Target, a cyclic nucleotide-binding domain-containing protein from Turicibacter: MSVLMKELETSSFLRGKYEVKSFRKEEIILNAEDRLDSIIILKSGKLKTYSLSENGAKHLMRIYEAGGLLGDVEVFTDSVVICFVEAMEDGEMYVIKREHFFKWMEHDFNISLYIVRQLAEKLINTGIKMRSAVSYPLKYQVLLYIWKYVSQYKNNCIPKVLIVEELGSNIRSINRILKQLAEEGIIINLSGKIKIEDLNLVLTMMSQYELC

Starting design, a 72-residue minibinder with three helices: SLEEEIARLKEKVREANLRNSEELLEIIDKAEELKEKAKKGDPATRREILELFMDLIKQIIQLRRDMIRRGQ

The predicted pose of the binder on its target:
């Protein structure tokens, strides 16, 4: 049981000020653009959040398990929900009206600080997912070009302009990938060029993209 | 324990090494400092905590919008 659920259930401050609601597998808990006036804490089961593309395809954003917190962004900004929330299995959730949750946080600053840490964790997890989704196809193309160039020309220094011209991508995206590869120790990032000291590191990184 | 959770979060932020990782570490540290000020009941502490919430929330909203645009 999460720290938040434990504090909720033992709080005399919240007694009688929250509901426990059940849900069934595939039930839509929240539709996009719903106004949400409550915090939801998942007690049991699993929920997924997703958006719909223009062609109706679901794009998963997050799966929530017991202890998961929903509505923490929307209730603070008086905004509408921007994604769908759907049950993946039967379960239960705590539903706490916004006003009672805010008063609970004011009463117990440890709860407020716990929520700050939860928001930070959401932000970092989302950022990691975004970086992975953006970088992989172009990053592979960069690695492949590096391997071909070094193998063909027997030269471990590559002008950055050649990478940009060969791939036909914008220089900002290429520079982001080169910086990332340098941080990972794959290349040395120099003024106007890159240097590759160990081609095997490039091959190892490329092999990661051949997984299903 | 709470101390273990905070340490784990900081480690995760450092390992991710995102553009905003240093800012996130500062926010986590500020939250810990505010814990001691909150014991005094200072009204300014509530405003400082709210400002941390709003900063984090704005960043989350922006990232979620970016994810939705890329999924289309």
């Amino acid at each position: 049981m999460s720290v938040l659920m434990k504090e909720l259930e033992t709080s005399s401050f919240l007694r009688g000020k929250y509901e426990v609601k059940s849900f069934r597998k595939e039930e839509i808990i929240l539709n996009a653009e719903d106004r949400l006036d409550s915090i939801i804490i998942l007690k049991s089961g699993k929920l997924k959040t997703y958006s719909l593309s223009e062609n109706g395809a679901k794009h998963l954003m997050r799966i929530y398990e017991a202890g998961g917190l929903l509505g923490d962004v929307e209730v603070f900004t008086d905004s509408v929900v921007i994604c769908f929330v759907e049950a993946m299995e039967d379960g239960e959730m705590y539903v706490i009206k916004r006003e009672h949750f805010f008063k609970w946080m004011e009463h117990d600053f440890n709860i407020s600080l716990y929520i700050v840490r939860q928001l930070a964790e959401k932000l970092i997890n989302t950022g990691i997912k975004m970086r992975s989704a953006v970088s992989y196809p172009l990053k592979y193309q960069v690695l492949l070009y590096i391997w071909k160039y070094v193998s063909q020309y027997k030269n471990n220094c590559i002008p950055k302009v050649l990478i940009v011209e060969e791939l036909g991508s914008n220089i900002r995206s290429i520079n982001r990938i080169l910086k990332q590869l340098a941080e990972e120790g794959i290349i040395i990032n120099l003024s106007g060029k890159i240097k590759i000291e160990d081609l095997n590191l490039v091959l190892t990184m490329m092999s990661q993209y051949e997984l299903c | 324990s709470l101390e273990e959770e905070i340490a784990r979060l900081k480690e995760k932020v450092r390992e991710a090494n995102l553009r905003n990782s240093e800012e996130l570490l500062e926010i986590i540290d500020k939250a810990e400092e505010l814990k001691e000020k909150a014991k005094k009941g200072d009204p300014a502490t509530r405003r400082e905590i709210l400002e941390l919430f709003m900063d984090l929330i704005k960043q989350i909203i922006q990232l979620r919008r970016d994810m939705i645009r890329r999924g289309q």

The site was mostly helical and followed the target from about Met105 to Val134, where hydrophobic side chains lay among the charged Arg117, Glu121 and Lys122. It also took in the target's Val73, Glu74 and Phe76 and a few strand and loop residues. Binder helix 3 ran along this surface, with further contacts from helices 1 and 2 and the loop between them. All structures and outcomes here came from computation, and none was measured in the laboratory.

## Variant 1: L18A

L18A, in the loop after binder helix 1, was expected to hurt relative to the starting design. Leucine had rested against the target's Ile124, Gly127 and Arg131, whereas the alanine variant could not be placed reliably on the target. A methyl group was probably too small to cover this patch.

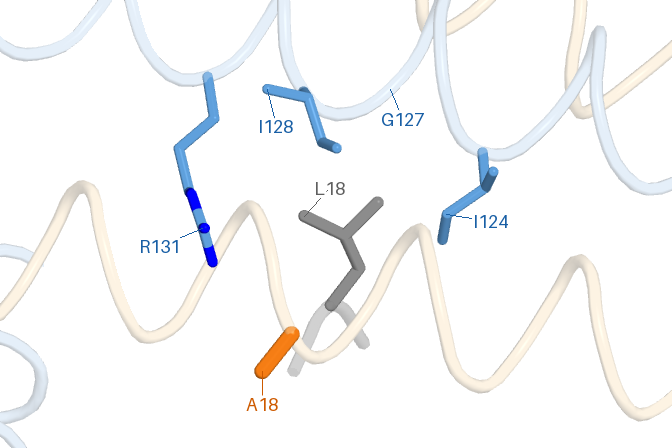
L18A laid onto the earlier design's pose, with the old side chain in gray, the new one in orange, and the target's Ile124, Gly127, Ile128 and Arg131 in blue. These views use one predicted model apiece and draw its polar contacts as dashes; the text counts only contacts that most of the models share.

## Variant 2: K35R

With K35R in helix 2, the binder was far more likely to bind, by the model, and this variant became the working design. Lysine had touched only the target's Leu113. Arginine kept that contact, reached Phe109 and hydrogen-bonded to Asn110. Its long stem and flat guanidinium group plausibly suited a spot where hydrophobic side chains adjoined an amide.

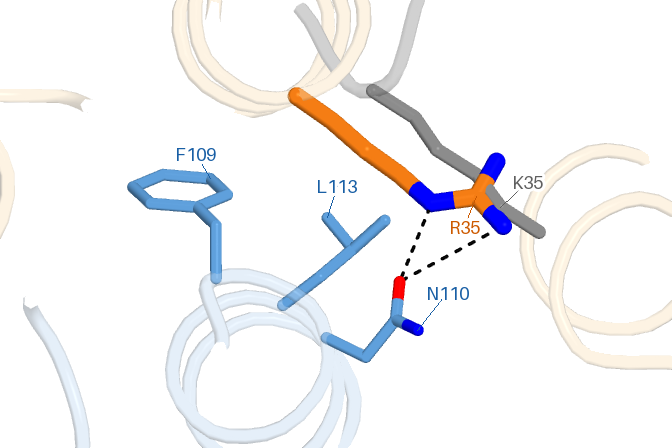
K35R beside the target's Phe109, Asn110 and Leu113.

## Variant 3: L50H

L50H, in helix 3, was superior by the score and joined K35R in the working design. Leucine had contacted the target's Phe76 and Phe102, while histidine met Phe76 alone. Farther along the helix, the binder's Ile60 picked up the target's Thr126, Ser207 and Glu210, though other contacts were lost. The histidine's own contacts did not explain the gain.

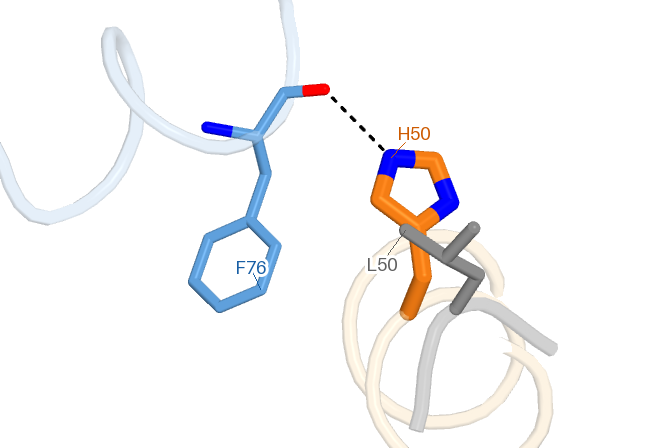
L50H near the target's Phe76, with the old binder laid onto the new pose.

## Variant 4: R35M

R35M, in helix 2, was expected to hurt badly. Arginine had engaged the target's Phe109, Asn110 and Leu113, but methionine yielded no dependable model of the complex. Methionine is long but has neither a charge nor a side-chain hydrogen-bond donor, which suggested that arginine's polar head mattered here.

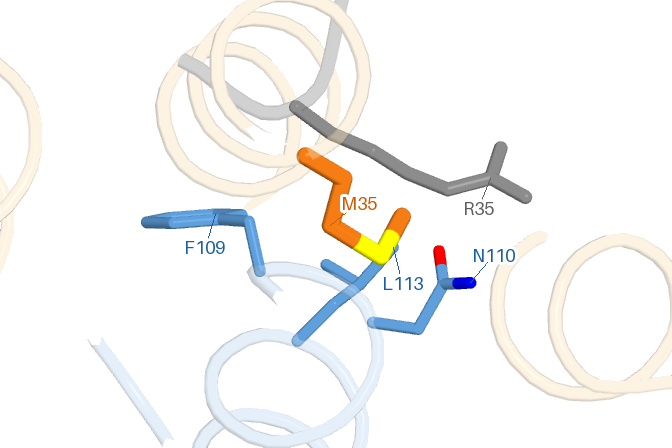
R35M superimposed on the earlier design's pose, with the target's Phe109, Asn110 and Leu113.

## Variant 5: F53V

F53V, in helix 3, was about level with the working design by the score and was not adopted. Phenylalanine had sat in a pocket formed by the target's Phe76, Met105, Ser112, Ile115 and Val116. Valine touched Phe76 and Leu119 in a shifted pose, in which the binder's Ala16 and Leu18 gained the target's Ile124 and Arg131, respectively. This resettling may have offset the smaller side chain.

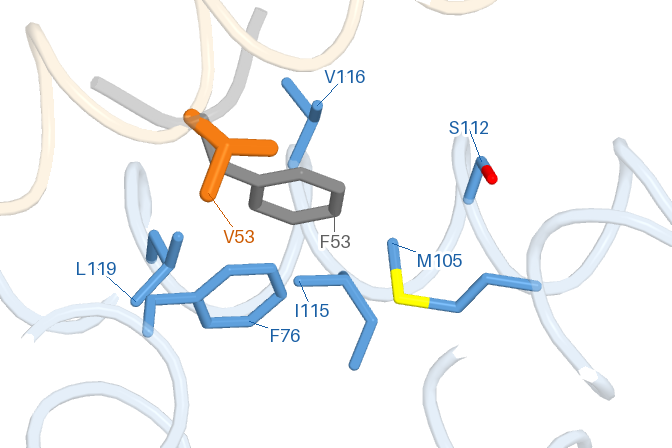
F53V among the target's Phe76, Met105, Ser112, Ile115, Val116 and Leu119.

## Variant 6: F53A

By the model, F53A at the same position left the binder far less likely to bind. Where phenylalanine had occupied the pocket beside the target's Phe76, alanine gave no trustworthy placement of the binder. Since valine was tolerated, the pocket seemed to need some minimum of hydrophobic bulk, which alanine lacked.

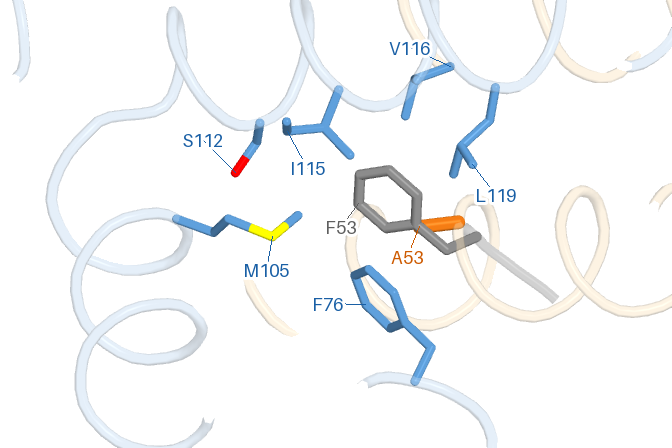
F53A with the target's Phe76, Met105, Ser112, Ile115, Val116 and Leu119.

## Variant 7: R65K

R65K, late in helix 3, was far inferior by the score. Arginine had leaned on the target's Trp147, whereas lysine found no lasting partner and the binder moved. Guanidinium groups stack well on aromatic rings, so that loss may have contributed. The salt bridge from binder Lys12 to target Glu121 also disappeared, but it had done so harmlessly with F53V, leaving the size of the drop poorly explained.

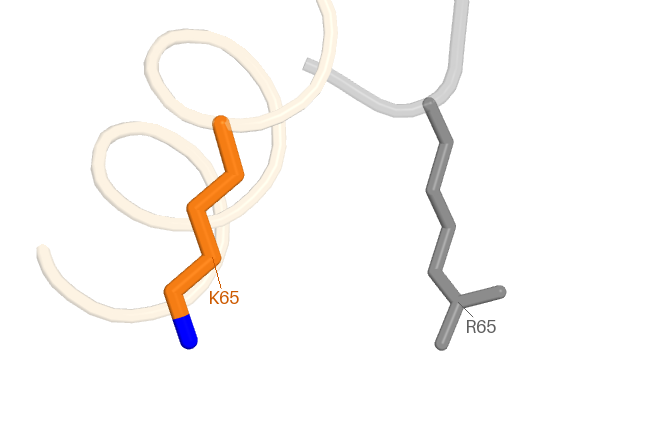
R65K with the old binder laid onto the new pose and no target residue near enough to draw.

## Variant 8: K12P

The substitution K12P, in helix 1, was expected to hurt. Lysine's salt bridge to the target's Glu121 was lost, proline made no consistent contact, and the pose changed. Proline lacks the backbone NH that a helix uses for hydrogen bonding, so distortion of helix 1 was a likely cause.

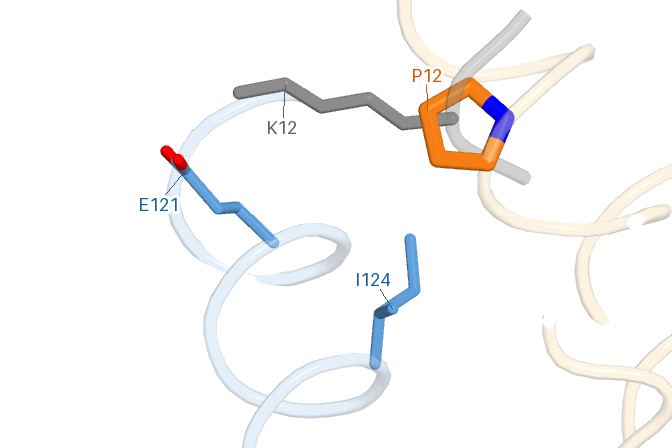
K12P next to the target's Glu121 and Ile124.

## Variant 9: I6K

I6K, also in helix 1, made binding far less likely, by the model. Isoleucine had lain against the target's Leu113, and with lysine the binder's position became uncertain. Replacing a hydrophobic contact with a positive charge, close to the target's Arg117, was presumably unfavorable.

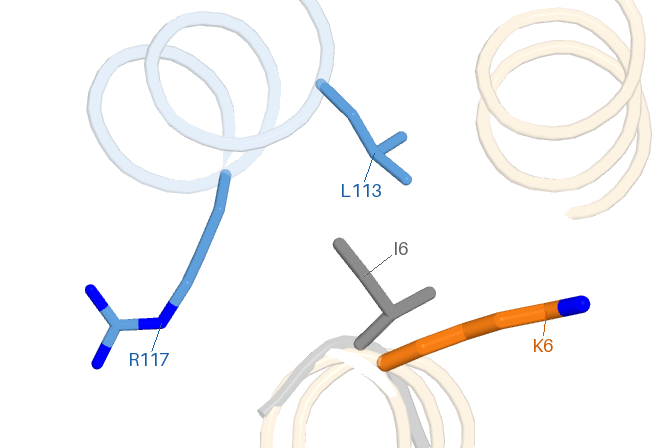
I6K laid onto the earlier design's pose, near the target's Leu113 and Arg117.

## Variant 10: F53M

F53M, in helix 3, was expected to help, and the working design became K35R+L50H+F53M. Methionine kept phenylalanine's target partners (Phe76, Met105, Ser112, Ile115 and Val116) and added Leu119. The pose shifted, bringing binder Ala16 onto target Ile124 and taking binder Leu2 away from target Asn110, Leu113 and Tyr114. A flexible hydrophobic chain may have fitted the pocket better than a rigid ring, while filling more of it than valine or alanine could.

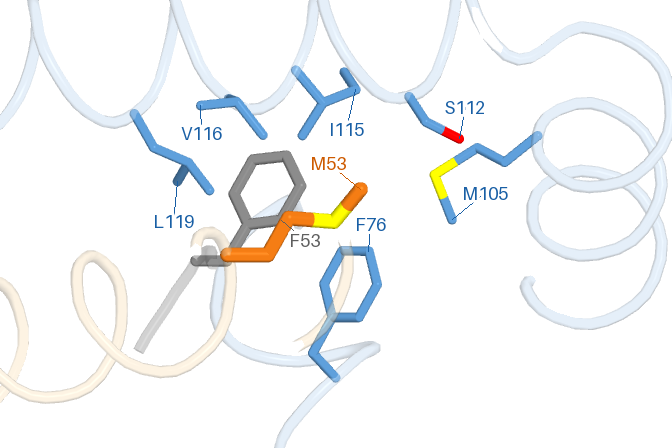
F53M amid the target's Phe76, Met105, Ser112, Ile115, Val116 and Leu119.

## Variant 11: L24M

By the score, L24M in helix 2 was far inferior to the new working design. Methionine retained leucine's contacts with the target's Leu123 and Ile124 and also reached Ala120. Elsewhere, the binder's Ile6, Leu63 and Ile68 lost the target's Arg117, Met130 and Met61, respectively. The local contacts did not account for the result, although the longer chain may have disturbed how the helices sat.

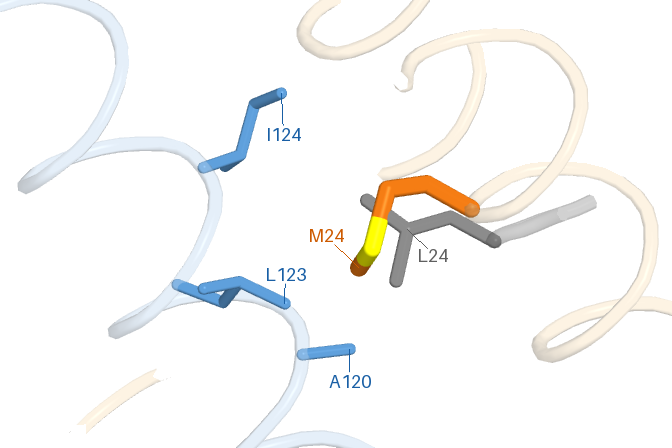
L24M against the target's Ala120, Leu123 and Ile124.

## Variant 12: E32D

E32D, in helix 2, was expected to make little difference and was not kept. Glutamate had only grazed the target's Arg117, and the shorter aspartate had no regular contact with the target. The position appeared to be peripheral.

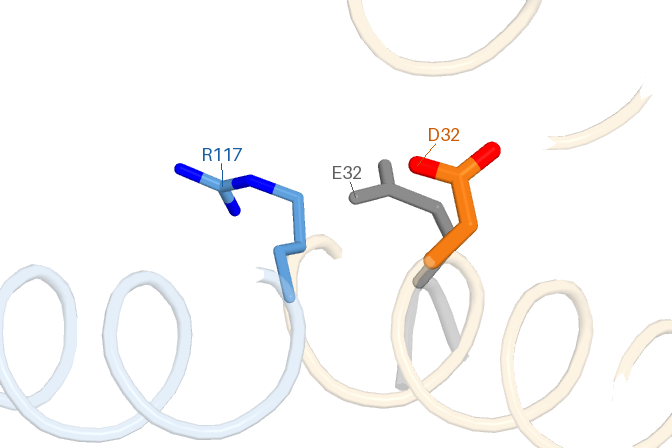
E32D and the target's Arg117.

## Variant 13: K12T

With K12T in helix 1, the binder was about as likely to bind as before, by the model, so lysine stayed. Threonine still touched the target's Ile124 but gave up lysine's salt bridge to Glu121 and hydrogen bond to Asn125. Those polar links seemed dispensable, or were offset by new contacts from binder Leu34, Thr45 and Ile49 to target Phe109. This supported a backbone explanation for K12P.

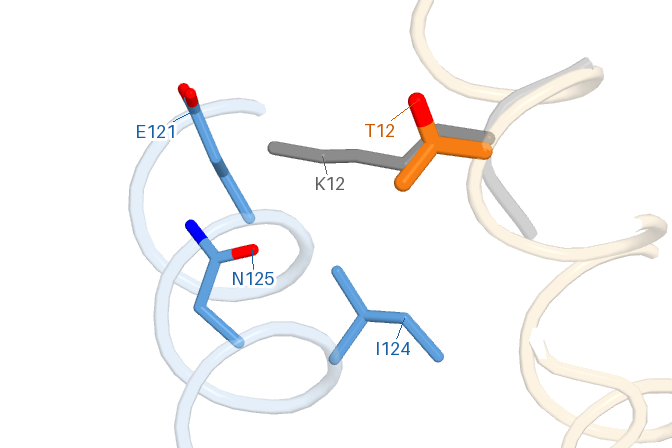
K12T beside the target's Glu121, Ile124 and Asn125.

## Variant 14: A31V

A31V, in helix 2, was expected to hurt greatly. Alanine had brushed the target's Leu113 and Val116, and valine met Val116 and Arg117 just as lightly. Binder helix 1, however, lost contacts with the target's Arg117, Glu121 and Ile124. The branched side chain may have crowded a tight space and displaced that helix.

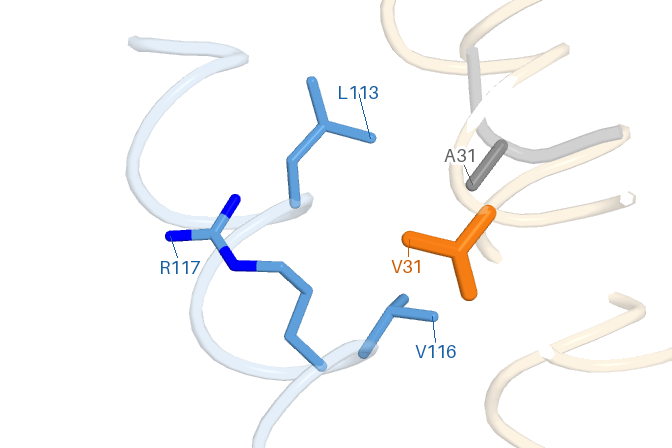
A31V near the target's Leu113, Val116 and Arg117.

## Variant 15: R70W

R70W, at the end of helix 3, was neither superior nor inferior by the score and was set aside. Like arginine, tryptophan lay on the target's Met130 and Val134, and it also contacted Ala133 and hydrogen-bonded to its backbone. Extra contact at this edge of the site apparently counted for little.

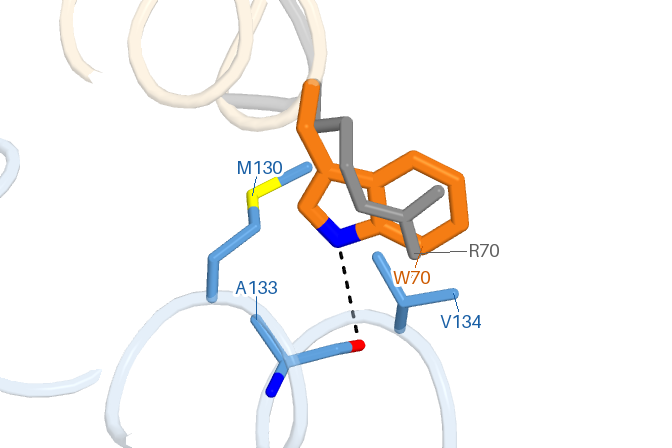
R70W with the target's Met130, Ala133 and Val134.

## Variant 16: L2V

L2V, at the start of helix 1, was expected neither to help nor to hurt, and leucine was retained. Both side chains only skimmed the target's Arg117. Binder Glu5 gained a salt bridge to that arginine while binder Leu52 lost target Val116, with no evident net effect.

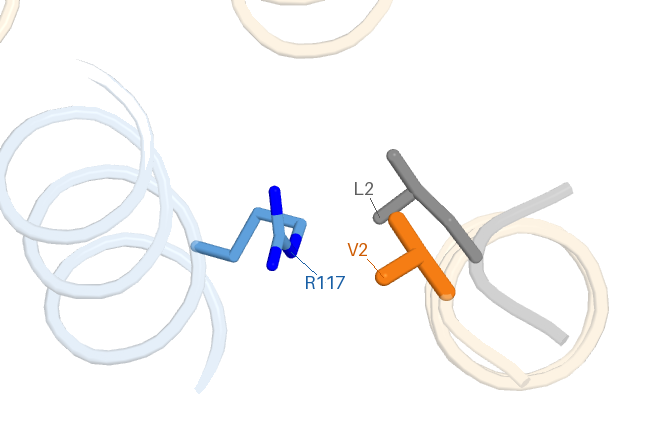
L2V alongside the target's Arg117.

## The final design

The best design overall was K35R+L50H+F53M, which had a confidently predicted interface and was far superior to the start by the score.

Final sequence: SLEEEIARLKEKVREANLRNSEELLEIIDKAEELREKAKKGDPATRREIHELMMDLIKQIIQLRRDMIRRGQ

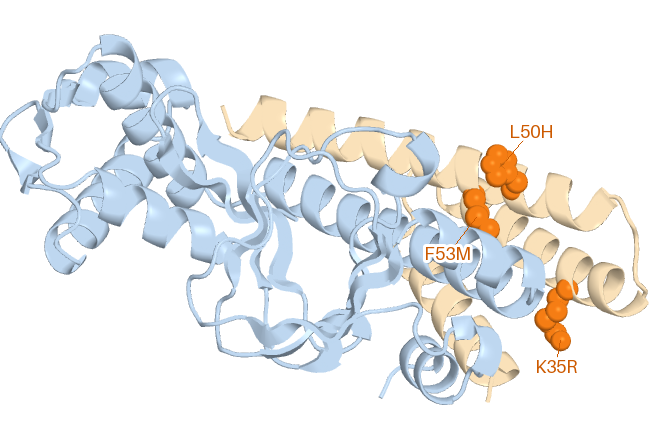
The whole final complex, with the target in pale blue, the binder in pale orange and the side chains that differ from the start as orange spheres.

## What the target wanted

The predictions favored a hydrophobic face on binder helix 3, with Ile49, Leu52, Met53, Leu56, Ile57 and Ile60 covering the target around Phe76, Leu113, Val116, Leu119 and Leu123. Of these binder positions only 53 was varied, and it did best with a long, flexible hydrophobic side chain, although phenylalanine and valine were tolerated. Around that face, the model preferred the branched hydrophobic Ile6, Leu18 and Leu24 and the small Ala31 in the binder.

Arginine was favored at binder position 35, beside target Leu113, though its hydrogen bond to Asn110 did not persist in the final complex. Binder His50 and Arg65 were also preferred, for less clear reasons. Positions 2, 32 and 70 accepted the substitutions tried, and position 12 accepted threonine.

In the binder, the predictions argued against alanine at 18 or 53, positive charge at 6, proline within helix 1, added bulk at 31, methionine at 24 or 35, and lysine at 65. Neither a conservative substitution nor an added contact was a dependable guide to predicted binding.